# Study Questions: A Nanobody Against a HicA Family Toxin

The target is a bacterial HicA family protein, the toxin component of a toxin-antitoxin system.

Target sequence: MIAGPMLSAKETIKILNRLGFAEIRQKGSHKQFKHADGRQTTVPAHPGRDISPIILRQIAKDIGMTFQDFINKRLKAV

Starting nanobody (VHH) sequence: QVQLQESGGGLVQAGGSLRLSCAASGTIVSKNTMGWYRQAPGKERELVAGITSGGSTTYADSVKGRFTISRDNAKNTVYLQMNSLKPEDTAVYYCAVIQYYGSSRANYDVYWGQGTQVTVSS

Predicted complex (target, then binder):
Amino acid sequence: MIAGPMLSAKETIKILNRLGFAEIRQKGSHKQFKHADGRQTTVPAHPGRDISPIILRQIAKDIGMTFQDFINKRLKAV
Amino acid sequence: QVQLQESGGGLVQAGGSLRLSCAASGTIVSKNTMGWYRQAPGKERELVAGITSGGSTTYADSVKGRFTISRDNAKNTVYLQMNSLKPEDTAVYYCAVIQYYGSSRANYDVYWGQGTQVTVSS
Repeated sequence: MIAGPMLSAKETIKILNRLGFAEIRQKGSHKQFKHADGRQTTVPAHPGRDISPIILRQIAKDIGMTFQDFINKRLKAV
Repeated sequence: QVQLQESGGGLVQAGGSLRLSCAASGTIVSKNTMGWYRQAPGKERELVAGITSGGSTTYADSVKGRFTISRDNAKNTVYLQMNSLKPEDTAVYYCAVIQYYGSSRANYDVYWGQGTQVTVSS
């Protein structure tokens, strides 16, 4: 059981956008993101709720990154 | 240094067509993944189309059958042919290069162009 940071949906989307992922559709509260190279992931965008570390780890896995590398992209927002 | 210069945007009536061009320097179009993205006012940027170094293409569902991404490797240029345009296609369109370092799909940078405005009137 590994604790980790939580991020808002906005923060998570910002990281994905920096990595070249962009929304292609939304189904309910879930936004689907796609990369120009065909990789995909889904972000649950519930108002007022942060995204859990479990879901963030799944997002990182979907896009082929370690969780630590994904989270670190937030810190390199240049 | 990577530079991307978009052109071909403008005002067009619904049902019309436009072709966007993205001339690249400091990177080789045929060796990287290239993408077209768009952003309408008050909305998040969305993927429109992508083409990998191997030539595989991907499209947003909203543009499939109407838009075609292509490239001319000799001119180091990527294109977006936009047919059957609708008012909802109105946005600033951005070219992007996904420039990989080595063999890892996780090790890359994204470089963006400045954008070109496409406005589709009804």

Every structure and every binding outcome described here is a prediction computed from modelled complexes of the two proteins, not a measurement. Residues are numbered sequentially along each chain as shown.

1. With respect to the target, does the Tyr108 to Trp variant of the binder bind more tightly than the template, meaning the best design so far (here, the starting nanobody)? No, predicted binding is essentially unchanged. Binder residue 108 sits in CDR3. In the template, the Tyr108 side chain hydrogen-bonds to the backbone of target Leu19 and rests against that residue. Trp108 keeps both contacts and adds packing on target Phe21, Arg39 and Met65. The extra aromatic surface apparently buys little, perhaps because the hydrogen bond was already in place. The edit is not carried forward, and the template stays as it was.

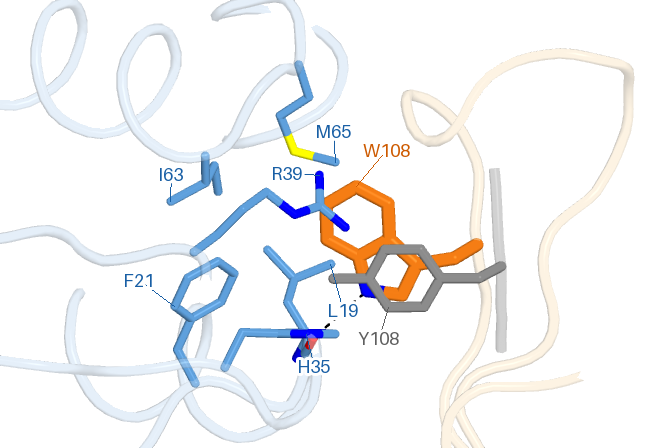
Binder Tyr108 to Trp, with the old side chain in gray, the new one in orange and target residues, including Leu19, Phe21, Arg39 and Met65, in blue. In every panel, a dashed line is a polar contact in that particular model; the text counts only contacts that most of the models share.

2. Tighter or looser binding after Tyr108 to Phe? Looser, according to the prediction. Phe is Tyr without the hydroxyl, so it can still pack on target Leu19 but can no longer make the side-chain hydrogen bond to that residue's backbone. Elsewhere, binder Leu47 also loses its packing on target Ile24. The likeliest reason for the drop is the missing polar group, since the ring itself remains. The template keeps Tyr108.

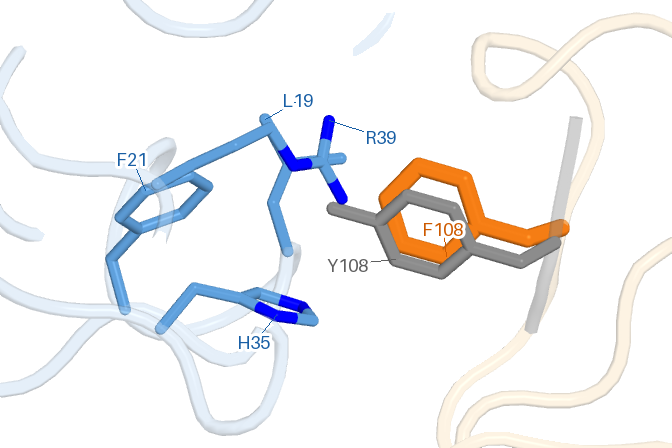
Binder Tyr108 to Phe, shown near target Leu19, Phe21, His35 and Arg39.

3. What does Ala106 to Pro do to the strength of the complex? It is predicted to weaken it. Ala106, also in CDR3, makes a small nonpolar contact with target Met65 in the template. For Pro106 the model offers no placement that can be trusted, so its new contacts can't be described. Pro is a rigid residue, and it may hold the loop in a shape that suits this surface less well. Ala106 remains in the template.

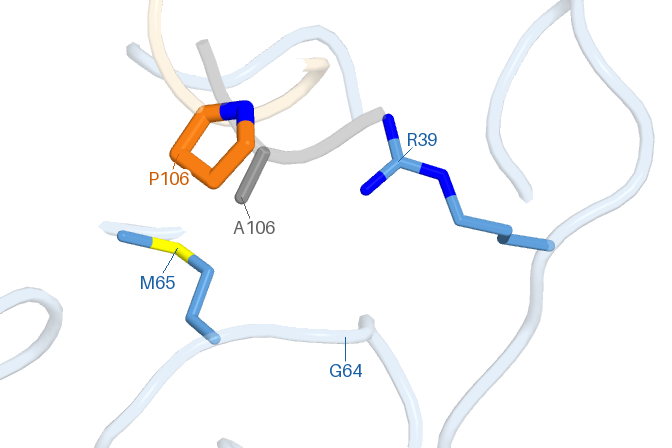
Binder Ala106 to Pro, shown near target Arg39, Gly64 and Met65.

4. How would Arg105 to Asn change the interaction with the target? It would weaken it, the model predicts. In the template, CDR3 residue Arg105 forms a salt bridge with target Asp37. It also packs on target Arg39 and hydrogen-bonds to it through its own backbone, even though the two positive charges lie close together. Asn105 has no reliable modelled position, but it carries no charge, so losing the attraction to Asp37 is a reasonable explanation. The edit is dropped.

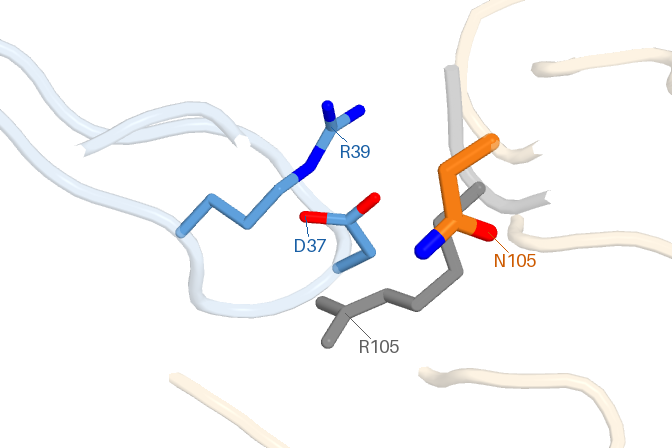
Binder Arg105 to Asn, shown near target Asp37 and Arg39.

5. With respect to the target, does the Ala106 to Arg variant bind more tightly than the template? No; predicted binding is weaker. This happens despite a longer list of contacts. Where Ala106 touches only target Met65, Arg106 packs on both Gly64 and Met65 and its side chain hydrogen-bonds to the backbone of Gly64. Binder Tyr108 also gains a hydrogen bond to target Arg39 and packs against it. The contacts alone don't explain the loss; one possibility is that another positive charge is unwelcome near the target's own Arg39. Ala106 stays.

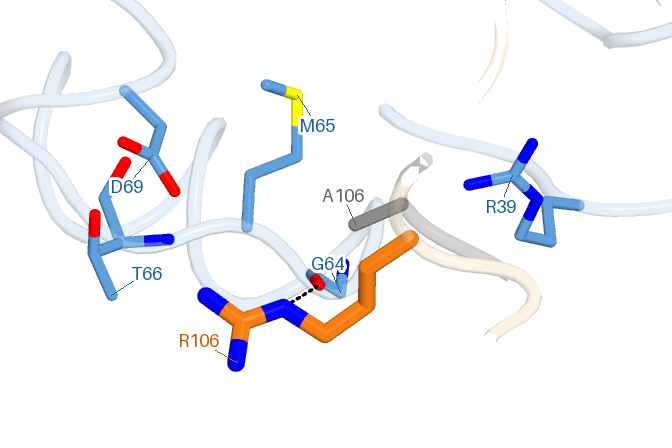
Binder Ala106 to Arg, shown near target Arg39, Gly64, Met65, Thr66 and Asp69.

6. Tighter or looser binding after Tyr100 to Gln? Much looser, by prediction. Tyr100 lies in CDR3, and in the template it hydrogen-bonds to target Asp37. Gln is also polar and could in principle form a hydrogen bond, yet the model finds no dependable position for it. What Gln lacks is the aromatic ring, so polarity without that ring is probably not enough here. The template keeps Tyr100.

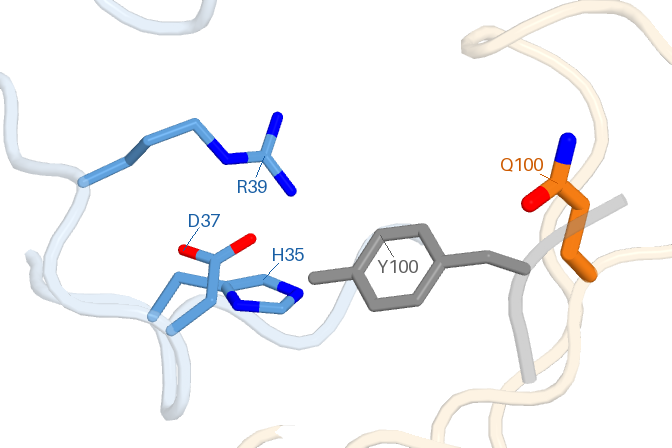
Binder Tyr100 to Gln, shown near target His35, Asp37 and Arg39.

7. What does Lys31 to Asp do to the strength of the complex? It is expected to weaken it. Residue 31 is in CDR1, and neither the original Lys nor the new Asp makes a lasting contact with the target. The edit swaps a positive charge for a negative one, but nothing in the modelled interface shows how that would matter, so the cause is left open. Lys31 is retained.

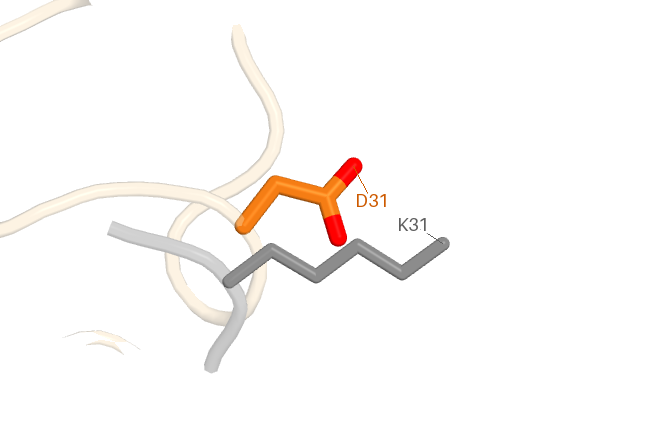
Binder Lys31 to Asp, where no target residue is close enough to be drawn.

8. How would Ser103 to Pro change the interaction with the target? It likely wouldn't change it, the prediction says. Ser103 is part of CDR3, but it makes no steady contact with the target, and Pro103 makes none either. With nothing gained or lost at the surface, a flat result is unsurprising. The template goes on with Ser103.

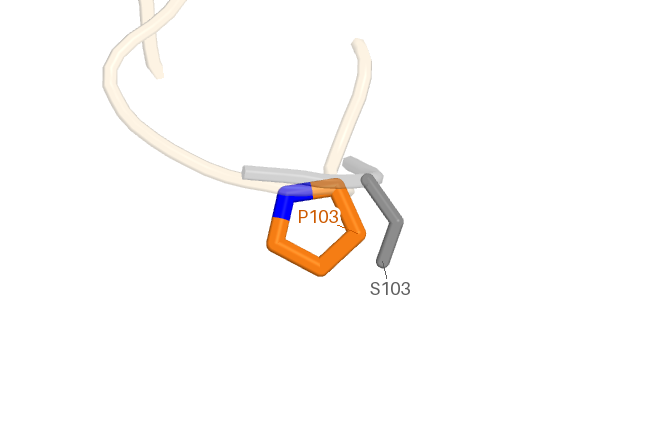
Binder Ser103 to Pro, where no target residue is close enough to be drawn.

9. With respect to the target, does the Val110 to Thr variant bind more tightly than the template? No; binding is predicted to be far weaker. Val110, near the end of CDR3, packs on target Leu19, one nonpolar side chain against another. Thr is close to Val in size but carries a hydroxyl, and the model can't settle on a believable position for it. The likely trouble is a polar group where a greasy contact is needed. Val110 stays.

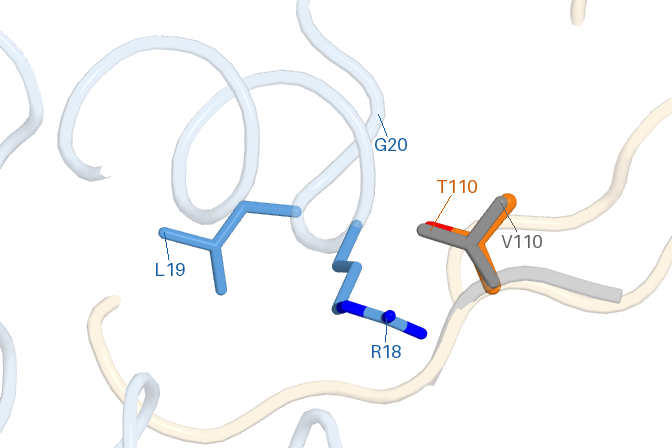
Binder Val110 to Thr, shown near target Arg18, Leu19 and Gly20.

10. Tighter or looser binding after Tyr100 to Phe? Looser, the model predicts, though the loss isn't as large as with Gln at this position. Phe100 keeps the aromatic ring but has no hydroxyl, so it can't make the template's hydrogen bond to target Asp37. Its own placement is uncertain. Taken with the Gln variant, this suggests that the ring and the hydroxyl both count. Tyr100 is kept.

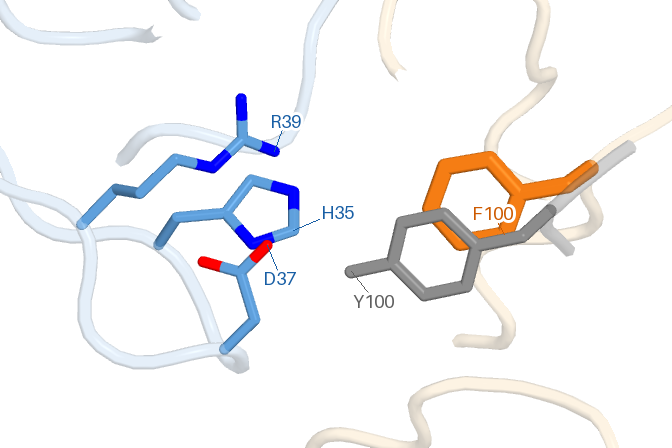
Binder Tyr100 to Phe, shown near target His35, Asp37 and Arg39.

11. What does Ala106 to Val do to the strength of the complex? It is predicted to strengthen it. Val106 still packs on target Met65, as Ala106 does, but with a somewhat larger nonpolar side chain, which may fill that contact better. Other contacts shift too. Binder Tyr108 gains hydrogen bonds to target His35 and Arg39, and Thr58 packs on Gly38. Meanwhile Tyr37 loses its packing on Gly20, Tyr100 its hydrogen bond to Asp37, and Arg105 its backbone hydrogen bond to Arg39. The edit is carried forward, so the template now has Val106.

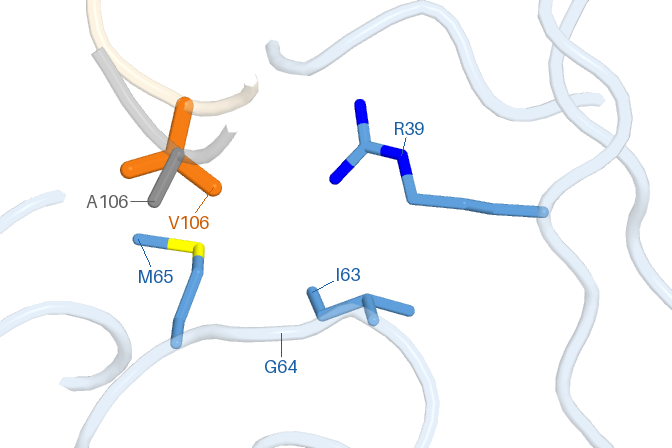
Binder Ala106 to Val, shown near target Arg39, Ile63, Gly64 and Met65.

12. How would Thr33 to Ser change the interaction with the target? It would weaken it severely, by prediction. Thr33, in CDR1, packs on target Ala36 and Asp37. Ser keeps the hydroxyl but lacks Thr's methyl group, and no confident position emerges for it. The missing methyl, and the packing it can provide, is the simplest explanation. The template holds on to Thr33.

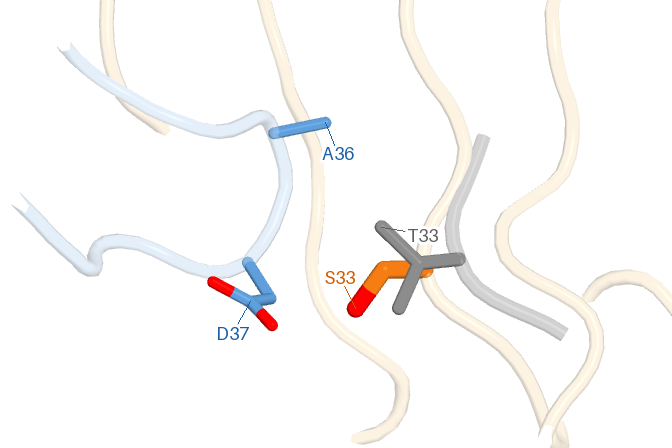
Binder Thr33 to Ser, shown near target Ala36 and Asp37.

13. With respect to the target, does the Gly35 to Leu variant bind more tightly than the template? No; predicted binding is far weaker. Gly35 is a CDR1 residue with no side chain, and it makes only slight contact with target Ala36. Leu is much bulkier, and the model yields no reliable pose for it. There is probably too little room for a side chain here. Gly35 remains.

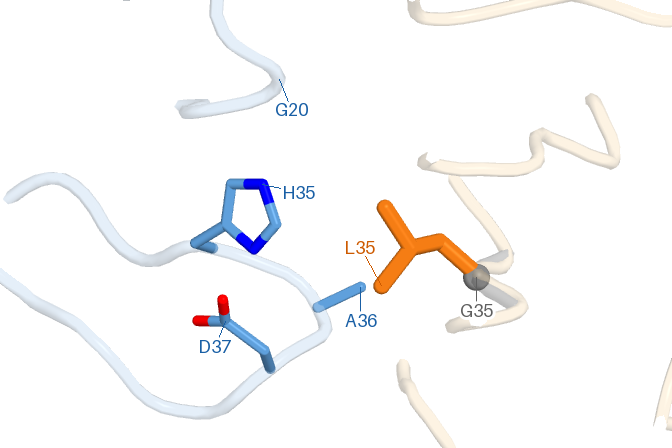
Binder Gly35 to Leu, with the variant laid onto the earlier design's pose near target Gly20, His35, Ala36 and Asp37.

14. Tighter or looser binding after Tyr108 to Asn? Tighter, the prediction says. In the current template, the Tyr108 side chain hydrogen-bonds to the backbone of target Leu19 and to His35 and Arg39, and it packs on Leu19 and His35. Asn108 gives up the packing and the His35 bond, but keeps the side-chain hydrogen bonds to Leu19's backbone and to Arg39. Its own backbone adds one to target Lys73. Nearby, binder Tyr37 regains its packing on Gly20, while Leu47 and Thr58 trade some contacts for others. A compact polar side chain seems to serve here without an aromatic ring. The edit joins Val106 in the template.

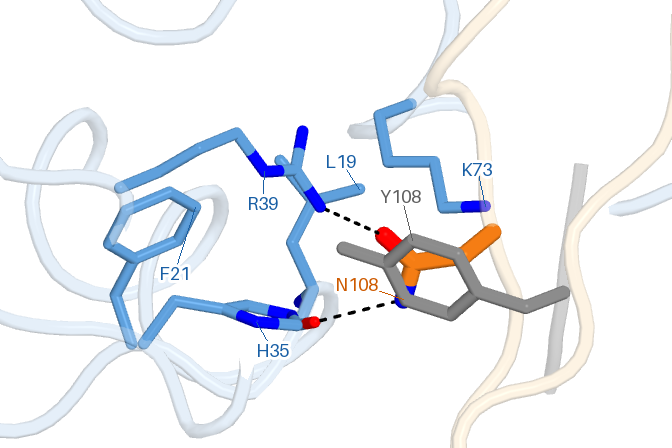
Binder Tyr108 to Asn, shown near target Leu19, Phe21, His35, Arg39 and Lys73.

15. What does Gly35 to Trp do to the strength of the complex? It is predicted to weaken it greatly. Gly35 still only grazes target Ala36, and Trp is the largest side chain available. As with Leu, no credible pose results, which again fits a position too cramped for bulk. The template keeps Gly35.

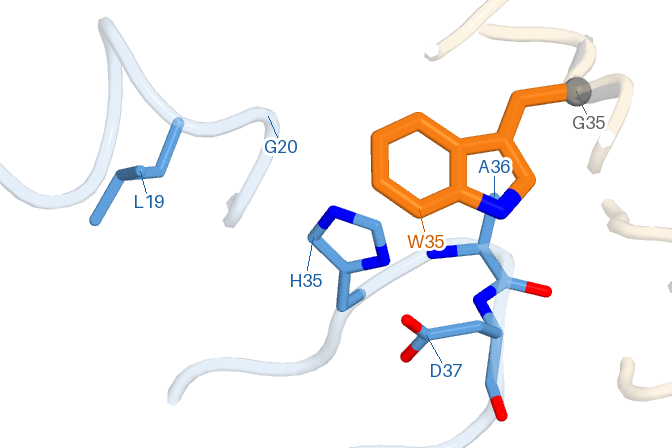
Binder Gly35 to Trp, with the variant laid onto the earlier design's pose near target Leu19, Gly20, His35, Ala36 and Asp37.

16. How would Thr33 to Lys change the interaction with the target? It would weaken it badly, the model predicts. Thr33 packs on target Ala36 and Asp37, and a positive Lys might be expected to welcome the negative Asp37. No trustworthy position appears for it, however. Lys is long and flexible, so it probably can't replace Thr's compact packing. Thr33 stays.

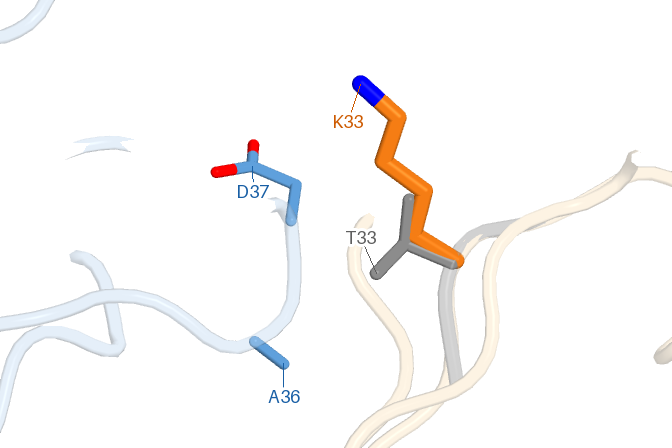
Binder Thr33 to Lys, shown near target Ala36 and Asp37.

The best design overall is the starting nanobody with two edits, Ala106 to Val and Tyr108 to Asn. It is predicted to bind far more tightly than the start.

Final design sequence: QVQLQESGGGLVQAGGSLRLSCAASGTIVSKNTMGWYRQAPGKERELVAGITSGGSTTYADSVKGRFTISRDNAKNTVYLQMNSLKPEDTAVYYCAVIQYYGSSRVNNDVYWGQGTQVTVSS

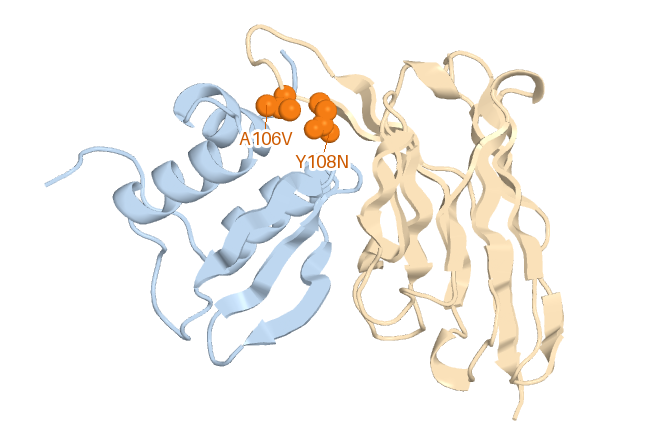
The whole final complex, with the target in pale blue, the binder in pale orange and the side chains that differ from the start shown as orange spheres.

What does this target want from a binder? The predictions favor a CDR3 that does most of the work, with each position asking for something different. Position 110 favors a nonpolar side chain against target Leu19. Position 108 favors one that can hydrogen-bond to Leu19's backbone: Asn does best, Trp matches Tyr, and Phe, which can't form that bond, falls behind. Position 106, beside Met65, favors a modest nonpolar residue such as Val over rigid Pro or charged Arg.

Position 100 favors Tyr, with both ring and hydroxyl, although its hydrogen bond to Asp37 comes and goes between models. Arg105 is a less certain case. Replacing it with Asn hurts the starting design, but its contact with Asp37 is absent from the final model.

In CDR1, the predictions favor compact Thr33 against Ala36 and Asp37, and Gly35 with no side chain at all. The final model also shows salt bridges from binder Asp61 to target Arg25 and from Asp109 to Lys73. They suit a target surface rich in positive charge, but neither position has been varied. The predictions advise against bulk at position 35, polar groups at 110, and the loss of hydrogen-bonding ability at 108.